A small helical binder for phosphoribosylanthranilate isomerase

The target was N-(5'-phosphoribosyl)anthranilate isomerase from Pelistega, an enzyme of tryptophan biosynthesis. Its site combined exposed loop backbone with two helices, one bearing positive charges and the other a row of glutamates.

Target sequence: MKVKICGLRQVQEIQLAEQLGVDAIGLVLYPKSKRALTLAQAKRLRAAIPDTMQCIVLLVNPSVEEVNIVIAELKPSAIQFHGDETGEFCEQFQYPYWRAVRVGAENLTTTEEIQAYIQQYPHSEQFLFDAYSSEYGGAGIRFNLDILKGLDLPLERMIIAGGIHEGNVGELLDHYAFIDLSSGVEEIPGVKSLEKMERFMQKVHKKSTKKNIY

Starting binder, 67 residues: NNELDDAGFESFELTEDERFLNQIQRLFYERREAQASDEEGAAEEAARISRELQELLREYRAWKAAQ

Predicted starting complex, target first:
Amino acid sequence: MKVKICGLRQVQEIQLAEQLGVDAIGLVLYPKSKRALTLAQAKRLRAAIPDTMQCIVLLVNPSVEEVNIVIAELKPSAIQFHGDETGEFCEQFQYPYWRAVRVGAENLTTTEEIQAYIQQYPHSEQFLFDAYSSEYGGAGIRFNLDILKGLDLPLERMIIAGGIHEGNVGELLDHYAFIDLSSGVEEIPGVKSLEKMERFMQKVHKKSTKKNIY
Amino acid sequence: NNELDDAGFESFELTEDERFLNQIQRLFYERREAQASDEEGAAEEAARISRELQELLREYRAWKAAQ
Repeated sequence: MKVKICGLRQVQEIQLAEQLGVDAIGLVLYPKSKRALTLAQAKRLRAAIPDTMQCIVLLVNPSVEEVNIVIAELKPSAIQFHGDETGEFCEQFQYPYWRAVRVGAENLTTTEEIQAYIQQYPHSEQFLFDAYSSEYGGAGIRFNLDILKGLDLPLERMIIAGGIHEGNVGELLDHYAFIDLSSGVEEIPGVKSLEKMERFMQKVHKKSTKKNIY
Repeated sequence: NNELDDAGFESFELTEDERFLNQIQRLFYERREAQASDEEGAAEEAARISRELQELLREYRAWKAAQ
């Protein structure tokens, strides 16, 4: 199972994530988030992210100018579009991106609606399935995973997010290949707990109930 | 929040390009707030911010070209 930790804000958090074998790091550029970075901070953190980890920059309803500055200055591995962005908007940059699917939002409450939605984003590298809230991500809310069953989407293009922590990750290990978490490894909103990060990664990297998961 | 960057980073250690980028980012967010507002004058505020943003982007590109 691959792991993304989102909302990192300090170099020491990035260094620990590398040591723990985290696969991707999320840098948040949405000002209403408790995890928001300035562009200066993001640029400095970007320089600390080694090639062994993907750098994912999260944007919410950006302008074209914002996306272009992020590409030029941060050169992320992919941009995560987590707002109401259309397929046409996401596709225009010809740059790697991930598309968040806010499960439970209007017109995203059934498997058929989700299937039609993901088809609007033909070159999205990953679809990140998050629980809908009135805020854009980070609410720590779970959604019913059964809604994802029957999607015409390969498992390797699916990221499960929303309210994941050490107490519930066990139910995902045998079924999914990639997870995203933020609040589940925080001391308080916006501040990572290095101890929780260690415990979480130890649990994910321990053998599951199946010997073939590595 | 003081923990966004160590207390020594914001004004003391920013490079010139970092100062530009933070100003540009602030204008992106201020424009978005004005565009979302129902208040009288919000559309004119967004247009004013758009003009300021275009000028700042031109200044940034010129500064980079001179480096």

The binder had an N-terminal loop and two helices. Its first helix ran from the target's Lys43 and Arg44, past the backbone around Leu39, to Glu65 and Glu66, while its second helix met the target's Glu65, Ile69 and Glu73. All structures and binding changes described here are computational predictions, not observations. Each mutant was compared with the baseline, the best design up to that point, and substitutions were always in the binder.

With arginine in place of Gln25 and methionine in place of Phe28, computed binding went down sharply. In the first helix, Gln25 had hydrogen-bonded to the target's backbone at Leu37 and Leu39. The longer arginine reached the target's Leu29 backbone and Glu66 instead, while methionine kept the packing on Glu65 and Glu66 and added Ile69. The binder shifted, and its Tyr29 and Gln54 lost hydrogen bonds. A new salt bridge apparently could not repay the disturbed fit.

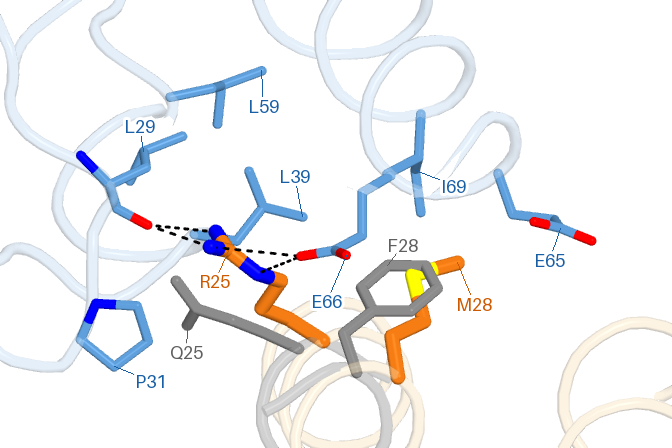
Arg25 and Met28 near the target's Leu29, Leu39 and Glu66, with old side chains gray, new ones orange and target residues blue. Dashes in these pictures mark polar contacts in a single prediction; some don't hold up in repeat predictions, and the text doesn't count them.

Isoleucine in place of Gln25, with arginine in place of Phe28, was predicted to weaken binding greatly. No reliable bound arrangement emerged. Isoleucine cannot make glutamine's side-chain hydrogen bonds, a plausible cause, although the loss of the aromatic ring may also have mattered.

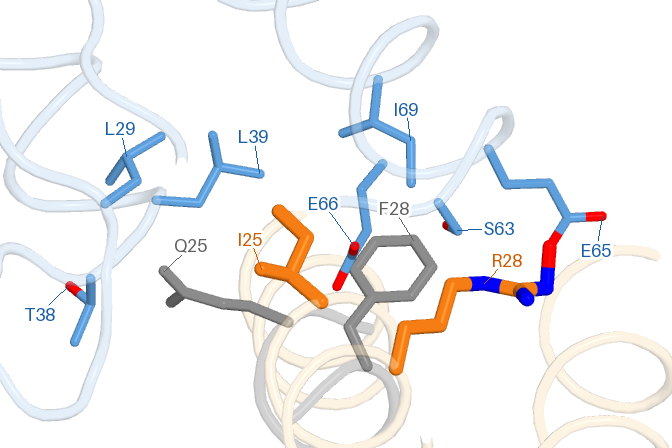
Ile25 and Arg28 with the target's Thr38, Leu39, Glu65 and Glu66.

Aspartate in place of Glu3 and lysine in place of Arg32 left computed binding essentially unchanged. Loop residue 3 had only grazed the target. At the far end of the first helix, lysine preserved both the hydrogen bond to the target's Asn61 backbone and the salt bridge to Glu66, as suits another long, positive side chain.

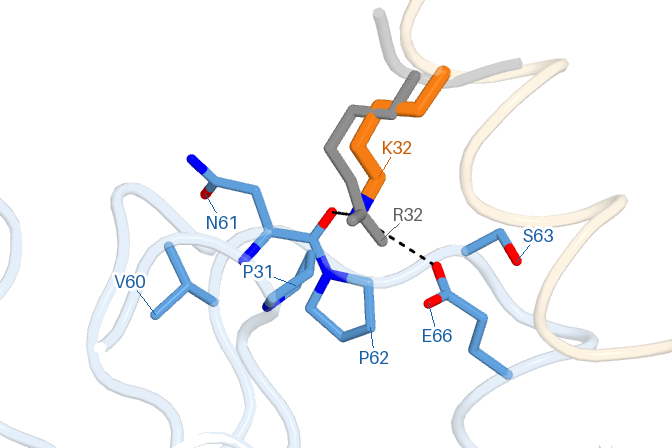
Lys32 with the target's Asn61 and Glu66.

For lysine in place of Glu18 and leucine in place of Glu33, the predicted effect was strongly negative. The model could not place this mutant with confidence. Glu33 had scarcely met the target, but Glu18, early in the first helix, had paired with the target's Arg44. Turning that attraction into repulsion seemed the likelier cause.

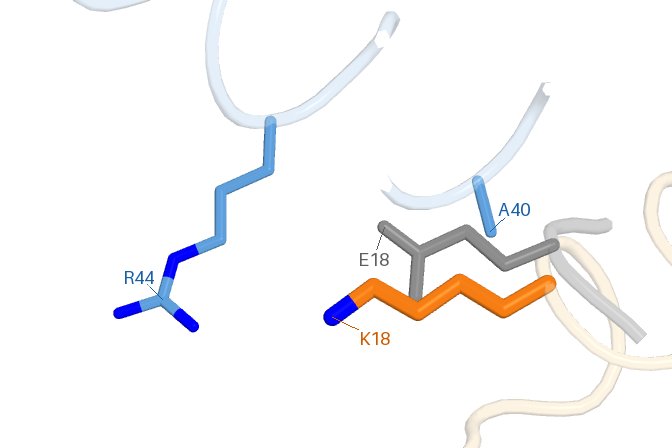
Lys18 with the target's Ala40 and Arg44.

Computed binding fell steeply with glutamate in place of Leu14 and tyrosine in place of Lys64. Loop residue 14 stayed at the fringe of the interface. In the second helix, tyrosine gave up the salt bridge to the target's Glu73 and found no lasting partner, and the binder's Gln25 lost its bond to the target's Leu37. Both losses may have contributed.

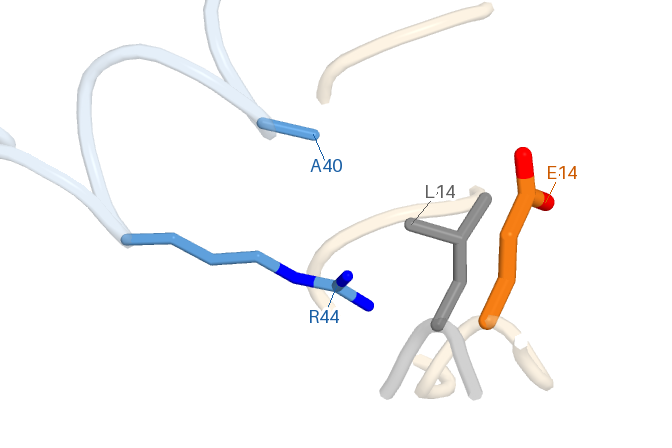
Glu14 with the target's Ala40 and Arg44.

Arginine in place of Phe28, now with phenylalanine in place of Tyr29, was predicted to weaken binding severely. The binding geometry was left uncertain. Phenylalanine lacks the hydroxyl with which tyrosine could bond to the target's Leu29 backbone. Arginine might seem suited to the nearby glutamates, but the packing of Phe28 against them may have been worth more than a charge.

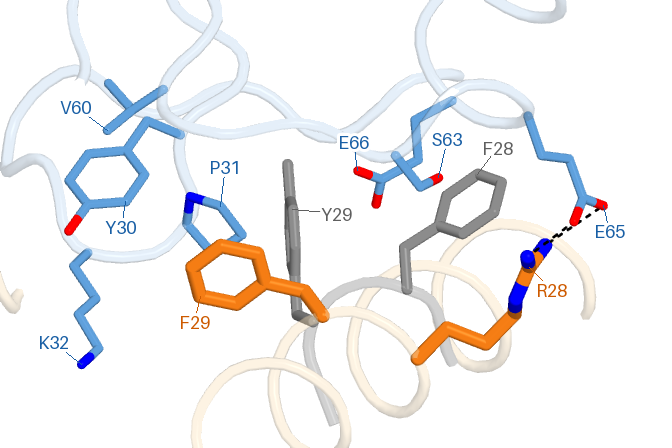
Phe29 and Arg28 with the target's Pro31, Glu65 and Glu66.

Phenylalanine in place of Asn2 and glutamine in place of Glu55 were predicted to strengthen binding. Neither position, one in the loop and one in the second helix, touched the target consistently before or after, so the contacts did not explain the gain. This mutant became the baseline.

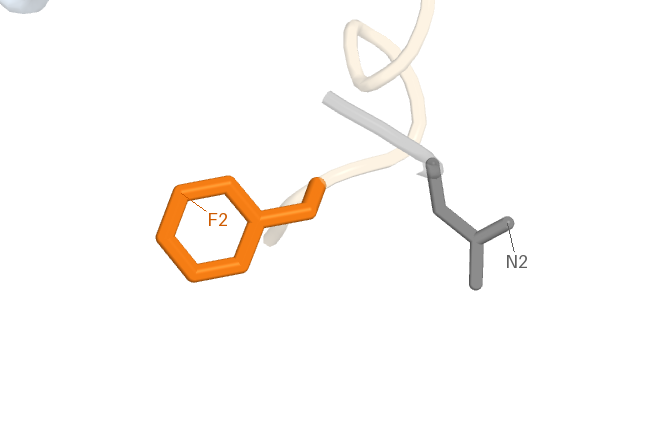
Phe2, with the old binder laid onto the new pose and no target residue close enough to draw.

With asparagine in place of both Asp5 and Asp6, computed binding went down. Two negative charges left the loop, but neither the old nor the new residues held on to the target, and the reason remained unclear.

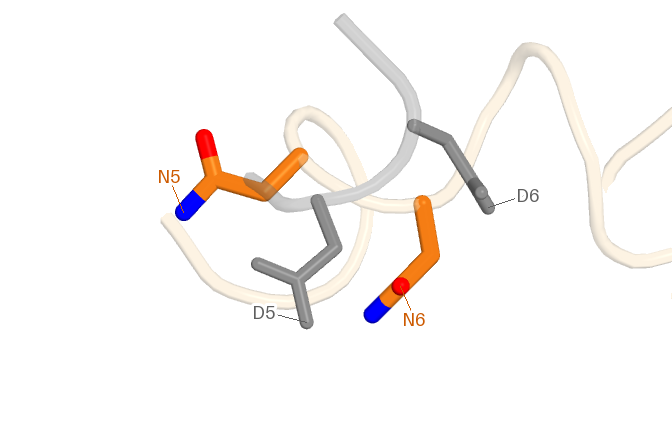
Asn5 and Asn6, with the old binder laid onto the new pose and no target residue close enough to draw.

The next mutant had asparagine in place of Asp5, leucine in place of Phe9, proline in place of Ser11 and glutamine in place of Glu52, and the predicted effect was positive. Residue 5, previously unengaged, now bonded through its backbone to the target's Arg9, hydrogen-bonded to the backbone of Lys34 and Pro189, and packed on Lys34. Residue 9 moved from the target's Gln41 and Arg44 to Arg9 and Gln10. Pro11 and Gln52 made no steady contact, though proline may have stiffened the loop. Better loop anchoring was a reasonable explanation, but Asn5 had made no such bonds in the preceding mutant and probably depended on its companions. All four substitutions were carried into the new baseline.

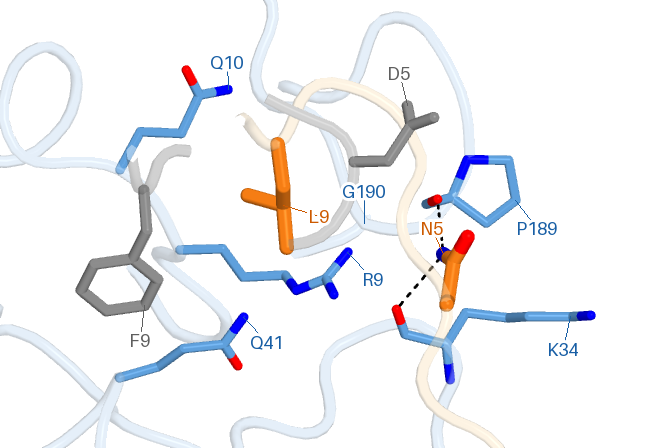
Leu9 and Asn5 with the target's Arg9, Gln10, Lys34 and Pro189, the old binder laid onto the new pose.

Asparagine in place of Asp6 and isoleucine in place of Phe28 had no appreciable predicted effect. Residue 6 lost only a glancing contact. Where Phe28 had covered the target's Glu65, Glu66 and Ile69, the smaller isoleucine reached only Glu66. The binder's Leu21 and Leu53 picked up Ile69 and Glu65, respectively, perhaps compensating.

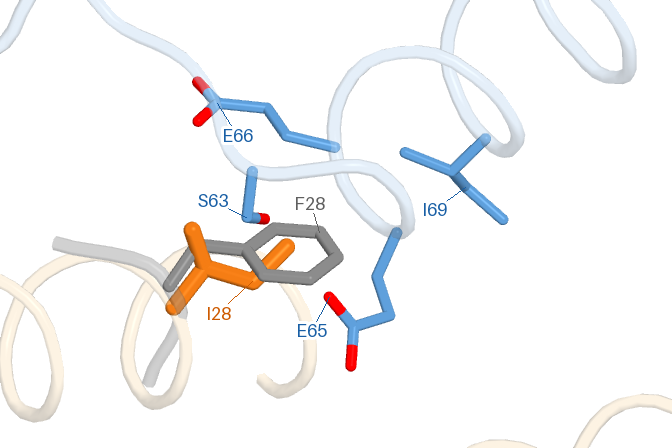
Ile28 with the target's Glu65, Glu66 and Ile69.

Computed binding also held level with phenylalanine in place of Leu4 and asparagine in place of Asp6. The ring kept leucine's packing on the target's Leu37 and Thr38 and added Ala36, while Asn6 stayed unengaged. This patch appeared to accept a larger hydrophobic group without rewarding it.

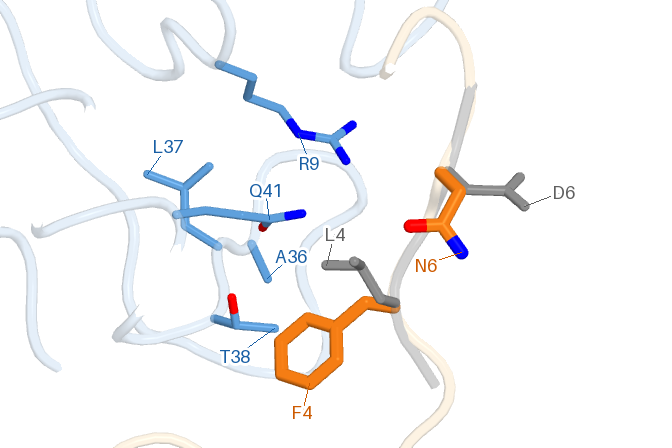
Phe4 and Asn6 with the target's Arg9, Ala36, Leu37 and Thr38.

Glutamate in place of Gln25, tyrosine in place of Phe28, glutamine in place of Arg31 and leucine in place of Arg32 together had a large negative predicted effect. No dependable complex was obtained. Both arginines had formed salt bridges, to the target's Glu65 and Glu66, and glutamate, unlike glutamine, cannot normally donate a hydrogen bond to backbone carbonyls. The helix had probably become too acidic for this surface, though no single substitution could be blamed.

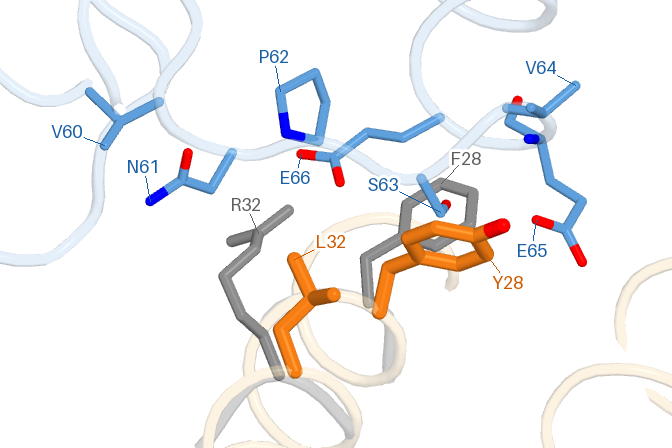
Tyr28 and Leu32, laid onto the earlier design's pose, with the target's Asn61, Glu65 and Glu66.

Leucine in place of Phe2, phenylalanine in place of Leu4, isoleucine in place of Phe28 and histidine in place of Arg32 left computed binding about where it was. Phe2, which by now rested on the target's Pro31, gave way to a leucine that only brushed it. Phe4 and Ile28 packed as in the earlier mutants. Histidine lost the links to the target's Asn61 and Glu66, suggesting that Arg32 was dispensable in this setting.

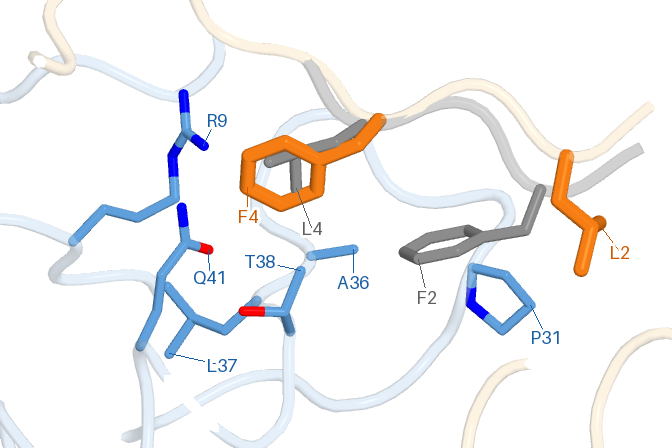
Phe4 and Leu2 with the target's Pro31, Ala36, Leu37 and Thr38.

A mutant with phenylalanine in place of both Leu4 and Leu9, aspartate in place of Asn22 and isoleucine in place of Phe28 was predicted to weaken binding. Phe4 touched only the target's Thr38, Ile28 only Glu66, and Phe9 left Arg9 and Gln10 for Gln41. In the first helix, Asn22 had packed on the target's Thr38 and bonded to the backbone of Leu39 and Ala40; aspartate, lacking the amide donor, kept none of this. Since Phe4 and Ile28 had been tolerated before, suspicion fell on positions 9 and 22.

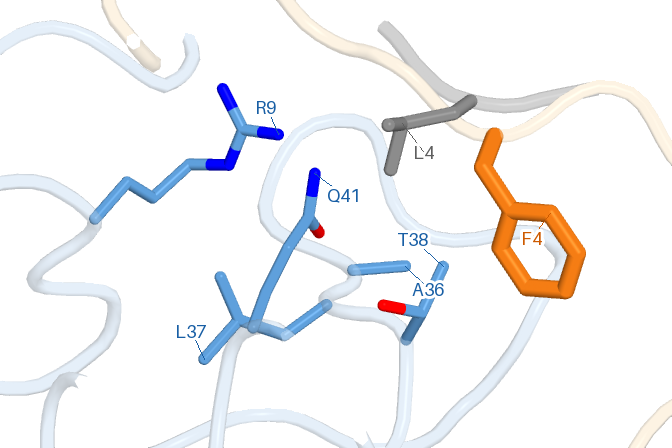
Phe4 with the target's Ala36, Leu37 and Thr38.

Computed binding dropped markedly with phenylalanine in place of both Leu4 and Leu9, tyrosine in place of Phe12 and aspartate in place of Glu18. Phe9 spread across the target's Arg9, Leu37, Gln41 and Leu45, but Phe4 lost Leu37 and Tyr12, also in the loop, lost Ala40. The shorter Asp18 kept its salt bridge to the target's Arg44, while the unchanged Asn22 lost its packing and backbone bonds. The bulkier loop or shorter acid may have pulled the helix out of alignment.

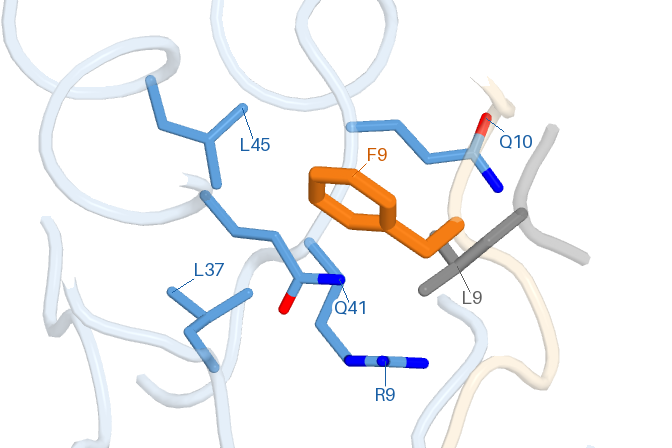
Phe9 with the target's Arg9, Leu37, Gln41 and Leu45.

Proline in place of Glu18, glutamate in place of Leu21, isoleucine in place of Phe28 and phenylalanine in place of Tyr29 were predicted to weaken binding drastically. The model settled on no convincing pose. Proline removed the acid facing the target's Arg44 and could have distorted the helix. Glutamate put a charge where Leu21 had packed on the target's Leu39 and Glu73, and Phe29 again lacked the hydroxyl. Any of these could have contributed.

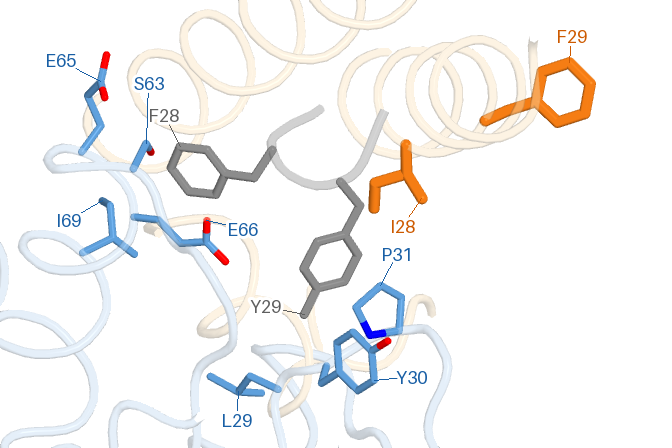
Ile28 and Phe29, laid onto the earlier design's pose, with the target's Leu29, Pro31 and Glu66.

The best design overall carried Phe2, Asn5, Leu9, Pro11, Gln52 and Gln55. It was predicted to bind more strongly than the start, with a confidently modelled interface.

Final sequence: NFELNDAGLEPFELTEDERFLNQIQRLFYERREAQASDEEGAAEEAARISRQLQQLLREYRAWKAAQ

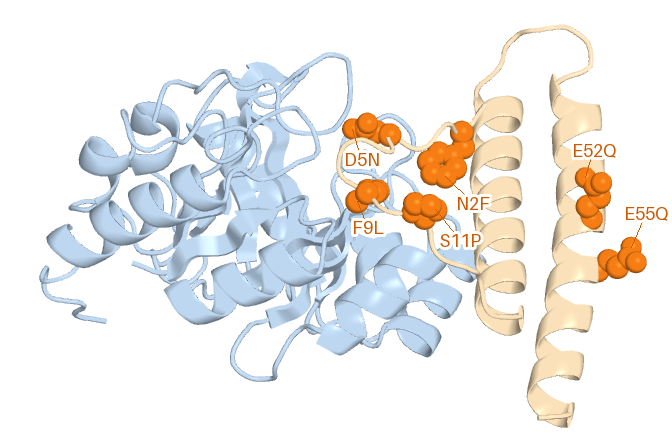
The final complex, with the target pale blue, the binder pale orange and side chains that differ from the start as orange spheres.

Taken together, and allowing that substitutions always came in groups, the predictions favored a binder with neutral amides at positions 22 and 25 for the target's backbone from Leu37 to Ala40, and tyrosine at 29 for the Leu29 backbone. Hydrophobic side chains suited binder positions 21 and 28, with phenylalanine or isoleucine acceptable at 28. The favored charges were acids at 17 and 18 facing the target's Lys43 and Arg44, and bases at 31 and 64 facing its Glu65 and Glu73, while position 32 was more forgiving. In the binder's loop, the predictions preferred Asn5 together with Leu9 and Pro11, alongside Phe12 and a hydrophobic residue at 4. They disfavored mutants that replaced either central amide, removed the hydroxyl at 29, put arginine at 28 or changed Glu18, and extra packing alone was no guarantee of stronger computed binding.